Student: The target is an HTH arsR-type domain-containing protein from Actinomycetes: MAATQQYVYPDRDEIRIEAVLAALADPVRLDMVRQLADAGSEISCSGFDVAVTKSTLTHHLRTLREAGIIMGRQQGTARYNSLRRNDLDELFPGLLQGVLAARR

The starting design is a 94-residue minibinder: RLRRLSDDPELRRLDDEIKERFKERSATDPSFRDAYDAAETDEEIVAVNYAFFLEEAGGDRERADRLMRIALLELREYDPELAERRAEAYAALV

Modelled complex:
Amino acid sequence: MAATQQYVYPDRDEIRIEAVLAALADPVRLDMVRQLADAGSEISCSGFDVAVTKSTLTHHLRTLREAGIIMGRQQGTARYNSLRRNDLDELFPGLLQGVLAARR
Amino acid sequence: RLRRLSDDPELRRLDDEIKERFKERSATDPSFRDAYDAAETDEEIVAVNYAFFLEEAGGDRERADRLMRIALLELREYDPELAERRAEAYAALV
């Protein structure tokens, strides 16, 4: 059960556009989303190529998770992050595509 | 004593240098990656950060403490409440 990870994140029906936009309005979080999209698969915390400390990375991951942009999967002692792409594409057609295409 | 990371170019330079060392270590050391990825609680996250800083400081506690305080200043610019919780965990560690 995903809730056993003890993180709070919205069900599909609870994702709000203003929360998604707010979470994407940071250059580090935007880069993390691009990395997830480019990988096409999940990424562990240490797998992100970002110039922030572990303390700050966990803040960014929580922000993305609580907005409904990513979800986590526990495997062993590590948590792997993946993009909730199907949910976002269904709820907000074209949004993620536009964000990913604006590679500046 | 320090106001904000963004207000002090020397602190930002030190912060950038340690982050590049972190990236290099993450790319080349599986057991470091495993420990980093396993940390989830405030206490665990602070402990793994401090262990890395102490290692990079060659065991020099005063330098490691400085690096840890810089990391907490960075977090405070994003999330002051979380930074306060992490600062409390750090104080309990040392």
């Amino acid at each position: 059960m995903a809730a056993t990870q003890q993180y709070v994140y919205p069900d599909r029906d609870e994702i709000r556009i203003e929360a998604v936009l707010a979470a994407l309005a940071d250059p580090v979080r935007l880069d993390m989303v691009r990395q997830l999209a480019d990988a096409g698969s999940e990424i562990s915390c240490s797998g992100f190529d970002v110039a922030v400390t572990k303390s700050t990375l966990t803040h960014h991951l929580r922000t993305l998770r609580e907005a409904g942009i990513i979800m986590g999967r526990q495997q062993g002692t590590a948590r792997y992050n993946s993009l909730r792409r199907n949910d976002l594409d269904e709820l907000f057609p074209g949004l993620l595509q536009g964000v990913l295409a604006a590679r500046r | 004593r320090l106001r904000r990371l963004s207000d002090d170019p020397e602190l930002r330079r030190l912060d950038d240098e340690i982050k590049e060392r972190f990236k290099e270590r993450s790319a080349t050391d599986p057991s470091f990656r495993d420990a980093y990825d396993a940390a989830e609680t405030d206490e665990e996250i602070v402990a793994v950060n401090y262990a890395f800083f102490l290692e990079e400081a060659g065991g020099d506690r005063e330098r490691a403490d400085r690096l840890m305080r810089i990391a907490l200043l960075e977090l405070r610019e994003y999330d002051p409440e979380l930074a306060e919780r992490r600062a409390e965990a750090y104080a309990a560690l040392v």

Where do they meet?

Tutor: Mainly along the target's stretch from Ser44 to Arg62, with Thr77 to Arg79 alongside. All structures and binding effects here are computed, not measured. Each step changes the incumbent, the best binder so far.

Student: What does p.Arg86Leu do?

Tutor: Arg86, in helix 5, hydrogen-bonds to target Thr58 and the Ser55 backbone. The change is predicted to boost binding greatly and is kept. Leucine rests against Ser55, and binder Phe22 and Lys23 gain contacts while Glu74 loses its own. A compact nonpolar group may fit here better than a long charged one.

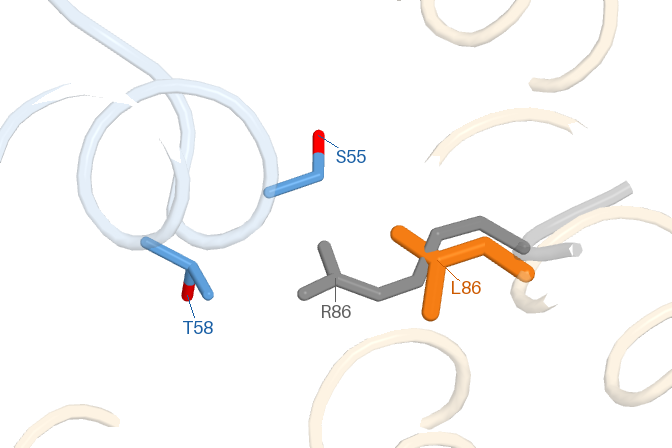
p.Arg86Leu by target Ser55 and Thr58, with the old side chain gray, the new orange and the target blue. Each close-up shows one of several predicted models, with close polar atoms joined by dashes; the text follows the consensus of the predictions, so the two can differ.

Student: And p.Ile18Thr with p.Tyr36Asp?

Tutor: Ile18, in helix 1, has no lasting contact; Tyr36, in helix 2, lies against target Cys45, Ser46, Lys54 and Leu57. Predicted binding falls sharply, with no reliable placement. Losing the ring may matter, but the two changes cannot be separated.

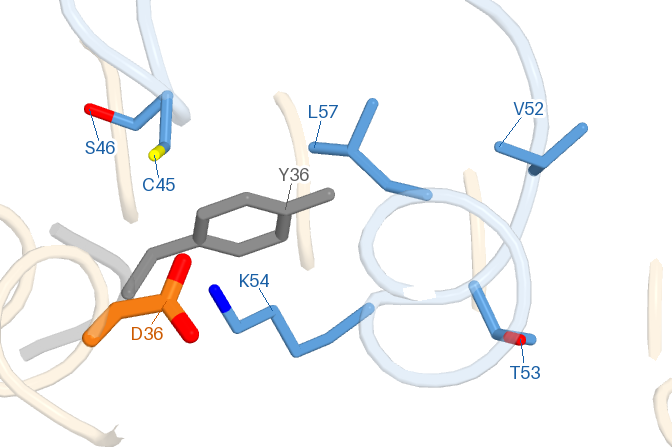
p.Tyr36Asp near target Cys45, Ser46, Lys54 and Leu57.

Student: What about p.Ser6Arg with p.Tyr36Leu?

Tutor: Loop residue Ser6 has no stable contact, and Tyr36 sits as before. This pair is predicted to boost binding, and both changes carry forward. Arg6 makes no steady contact; Leu36 still touches target Ser46 and Lys54, keeping a backbone hydrogen bond to the latter. The ring seems dispensable, though neither change earns sole credit.

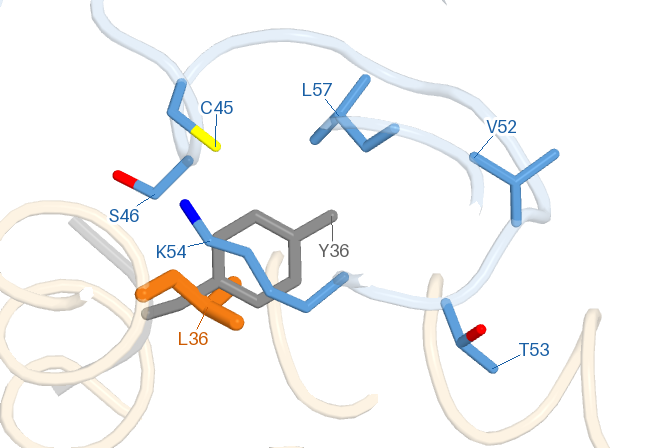
p.Tyr36Leu near target Ser46 and Lys54.

Student: How does p.Asp79Pro fare?

Tutor: Asp79, in a loop, hydrogen-bonds to target His59 and forms a salt bridge with Arg62. The change is predicted to diminish binding greatly. Proline only grazes His59 and can make neither bond, which probably explains the loss.

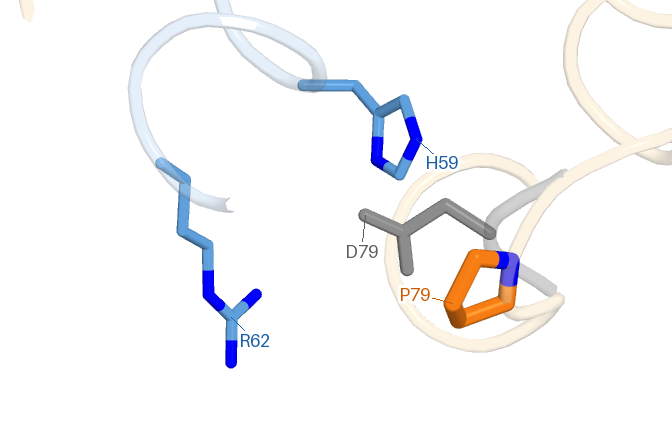
p.Asp79Pro beside target His59 and Arg62.

Student: Suppose we combine p.Ala38Pro and p.Glu40Val?

Tutor: Ala38, ending helix 2, brushes target Thr77; loop residue Glu40 touches target Gln5 and pairs with Arg79. Together they are predicted to diminish binding. Pro38 meets Thr77 and Val40 retains Gln5, but the salt bridge disappears. That loss or proline's rigidity could be responsible.

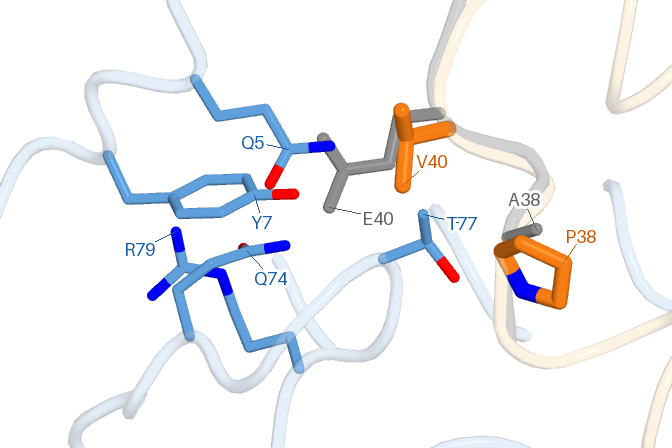
p.Ala38Pro and p.Glu40Val near target Gln5, Thr77 and Arg79.

Student: And p.Lys23Gly?

Tutor: Lys23, in helix 1, lies along target Asp49, Val50 and Ala51, forming a salt bridge with Asp49. A large drop in binding is predicted. Glycine hardly reaches Val50, so charge pairing and packing both go, and the helix may loosen too.

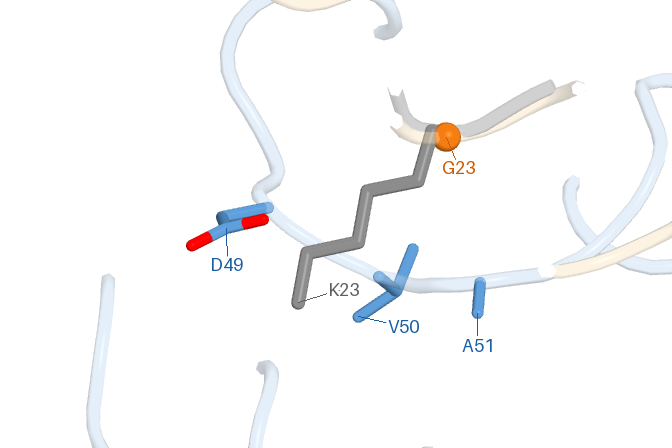
p.Lys23Gly by target Asp49, Val50 and Ala51.

Student: Next door, p.Phe22Ile?

Tutor: Phe22 covers target Val52, Thr53 and Lys54. Binding is predicted to stay about the same, so the incumbent stands. Isoleucine keeps the first two contacts, suggesting that nonpolar bulk suffices.

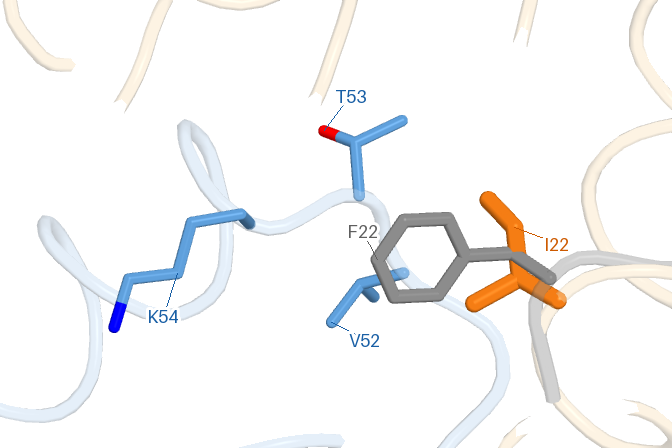
p.Phe22Ile against target Val52, Thr53 and Lys54.

Student: What happens with p.Ile45Glu?

Tutor: Ile45, in helix 3, nestles against target Lys54, Ser55 and Thr58. Glutamate is predicted to diminish binding severely. It gains a salt bridge to Lys54 and a hydrogen bond to Thr58, but binder residues 36 and 39 lose their backbone bonds to Lys54, and Glu40 loses its salt bridge. The new charge apparently disturbs more than it adds.

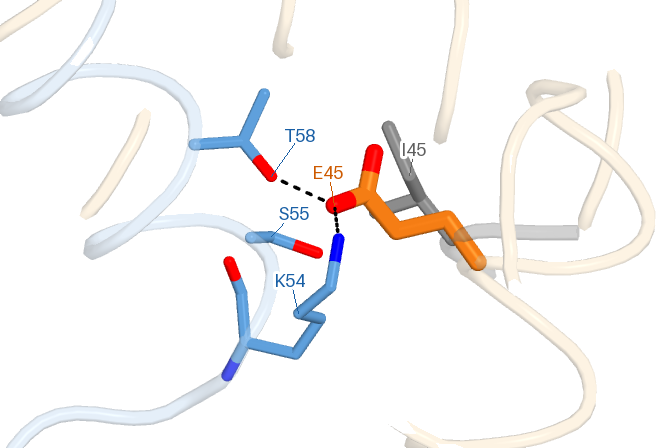
p.Ile45Glu among target Lys54, Ser55 and Thr58.

Student: Back at position 79, p.Asp79Gln?

Tutor: The aspartate holds target His59 and Arg62. Here the prediction is much weaker binding, without a dependable pose. Glutamine is polar but neutral, so, as with proline, the missing charge is a likely cause.

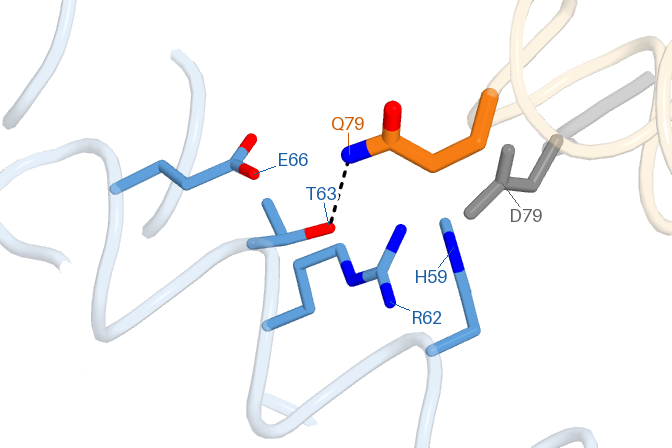
p.Asp79Gln near target His59 and Arg62.

Student: And p.Lys19Phe?

Tutor: Lys19, in helix 1, touches target Ala51. Phenylalanine is predicted to diminish binding markedly, leaving the pose uncertain. One small contact does not explain so large an effect.

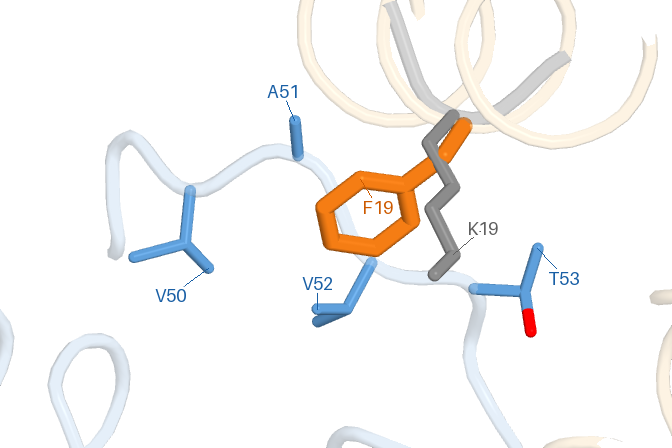
p.Lys19Phe, overlaid on the earlier pose, by target Ala51.

Student: What of p.Ala39Leu?

Tutor: Ala39, in a loop, hydrogen-bonds through its backbone to target Lys54. Computed binding drops steeply, and no trustworthy arrangement emerges. A larger side chain may keep the loop from sitting properly.

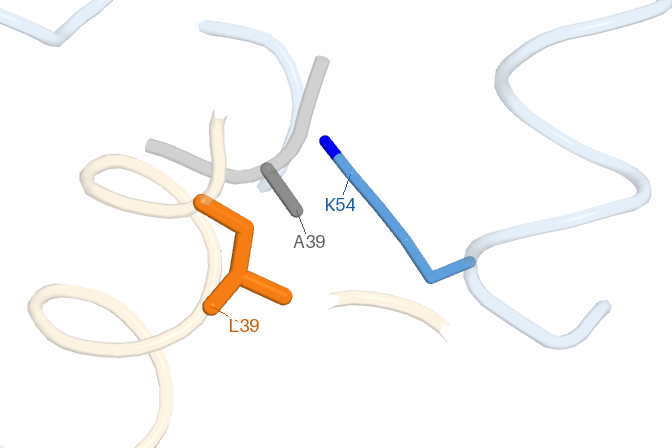
p.Ala39Leu beside target Lys54.

Student: How about p.Arg33Phe?

Tutor: Arg33, in helix 2, leans on target Ser46. The swap is predicted to diminish binding greatly, with no clear docking position. The contacts offer little explanation.

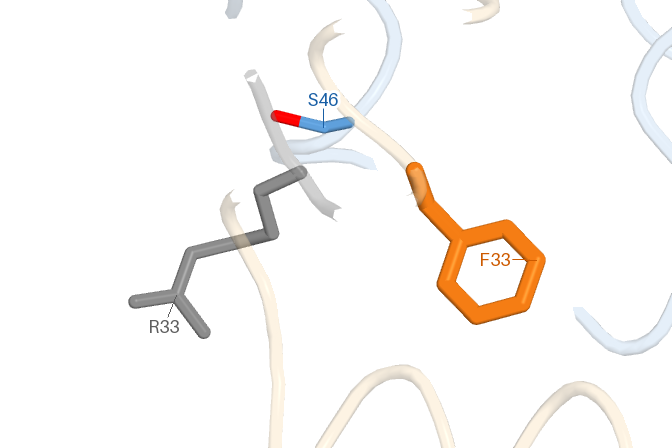
p.Arg33Phe, overlaid on the earlier pose, by target Ser46.

Student: And p.Ala39Asp?

Tutor: Again the alanine's bond is to target Lys54. Aspartate is predicted to diminish binding, though less than leucine. It gives up that bond for packing and a backbone bond with target Thr77. Both results suggest that this loop prefers a small residue.

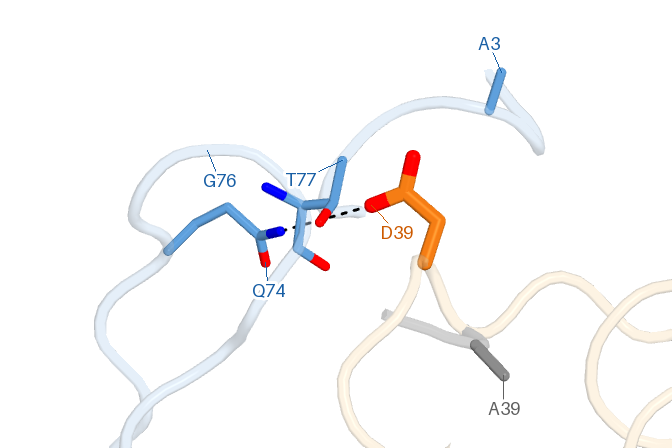
p.Ala39Asp near target Thr77, with the old binder overlaid on the new pose.

Student: What about p.Lys23Val with p.Leu75Tyr?

Tutor: Lys23 pairs with target Asp49, and Leu75, in helix 4, touches target His59. The expected loss of binding is large, and the placement is unresolved. Valine cannot form the salt bridge, echoing glycine, but tyrosine's share is unknown.

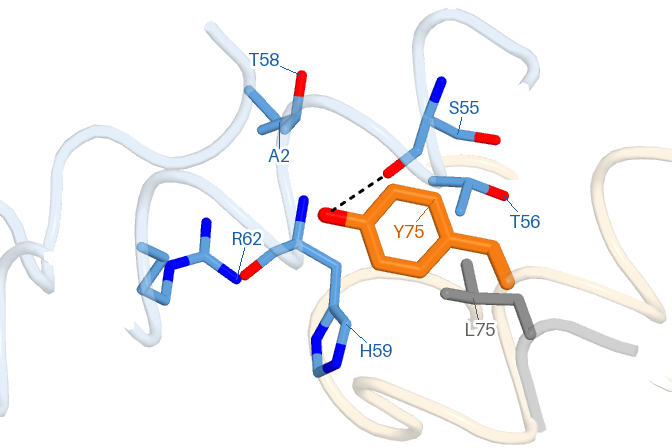
p.Leu75Tyr near target His59.

Student: Now p.Arg33Met?

Tutor: The arginine contacts target Ser46. Methionine is predicted to diminish binding heavily, with no convincing pose. Since ring and flexible chain fare alike, arginine's charge or polarity may matter.

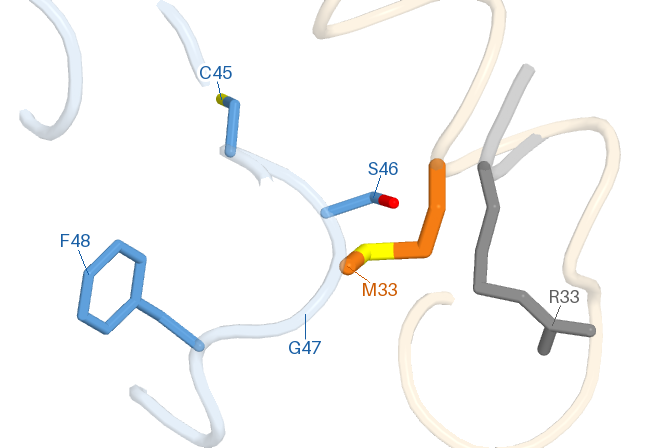
p.Arg33Met, overlaid on the earlier pose, by target Ser46.

Student: And p.Asp37Glu with p.Asp79Ile?

Tutor: Asp37, in helix 2, hydrogen-bonds to target Ser44, Ser46 and the Cys45 and Ser46 backbone; Asp79 holds target His59 and Arg62. Binding is predicted to suffer badly, and no pose is reliable. Losing Asp79 could alone account for that, so glutamate's effect stays open.

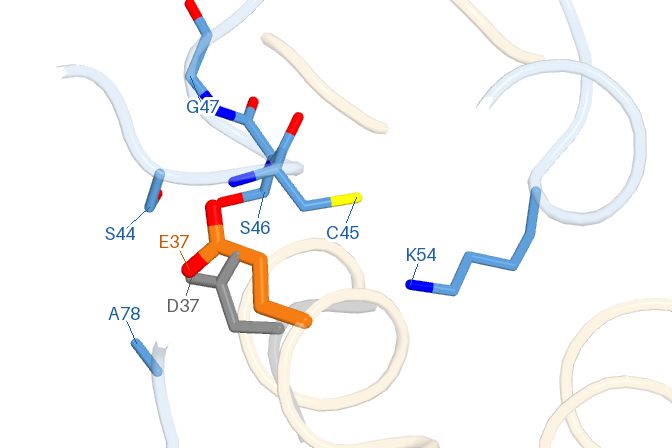
p.Asp37Glu, overlaid on the earlier pose, near target Ser44, Cys45 and Ser46.

Student: What does p.Asn49Asp do?

Tutor: Binder Asn49, in helix 3, hydrogen-bonds to target Ser55 and the backbone of Lys54 and Ser55. The change is predicted to boost binding and joins the incumbent. Aspartate preserves those bonds and also presses against Lys54. Its charge plausibly suits the start of this target helix, where backbone NH groups need partners.

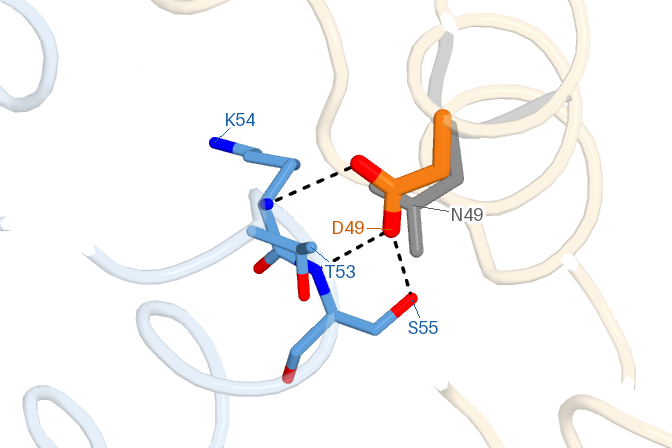
p.Asn49Asp by target Lys54 and Ser55.

Student: Which design comes out best?

Tutor: The one carrying p.Ser6Arg, p.Tyr36Leu, p.Asn49Asp and p.Arg86Leu, predicted to bind far better than the start, with a confidently modelled interface: RLRRLRDDPELRRLDDEIKERFKERSATDPSFRDALDAAETDEEIVAVDYAFFLEEAGGDRERADRLMRIALLELREYDPELAERLAEAYAALV

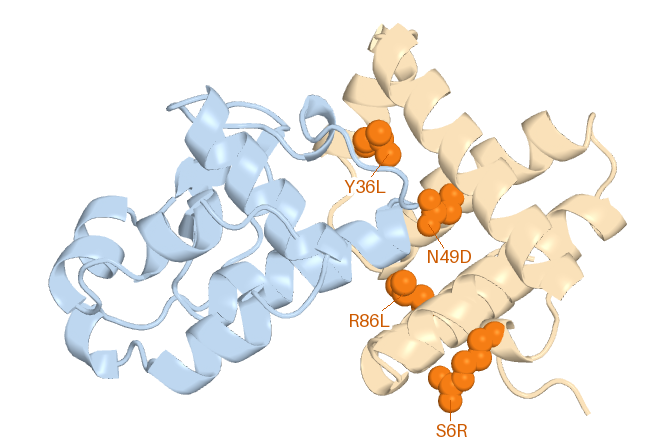
The final complex, target pale blue and binder pale orange, with changed side chains as orange spheres.

Student: So what does this target want?

Tutor: The predictions favor well-placed charges: binder Asp49 at target Lys54 and Ser55, Asp79 at target His59 and Arg62, and Lys23 at target Asp49. Binder Asp37 and Glu40 also make polar contacts, though neither is changed alone. Around the target's Val52 to Thr58, the predictions favor nonpolar binder residues: Phe or Ile at 22, Leu at 36 and 86, and Ile at 45. They also favor keeping the binder's Lys19, Arg33 and small Ala39. Avoid neutralizing positions 23 or 79, enlarging 39, or putting an acid at 45, even when it offers a new salt bridge.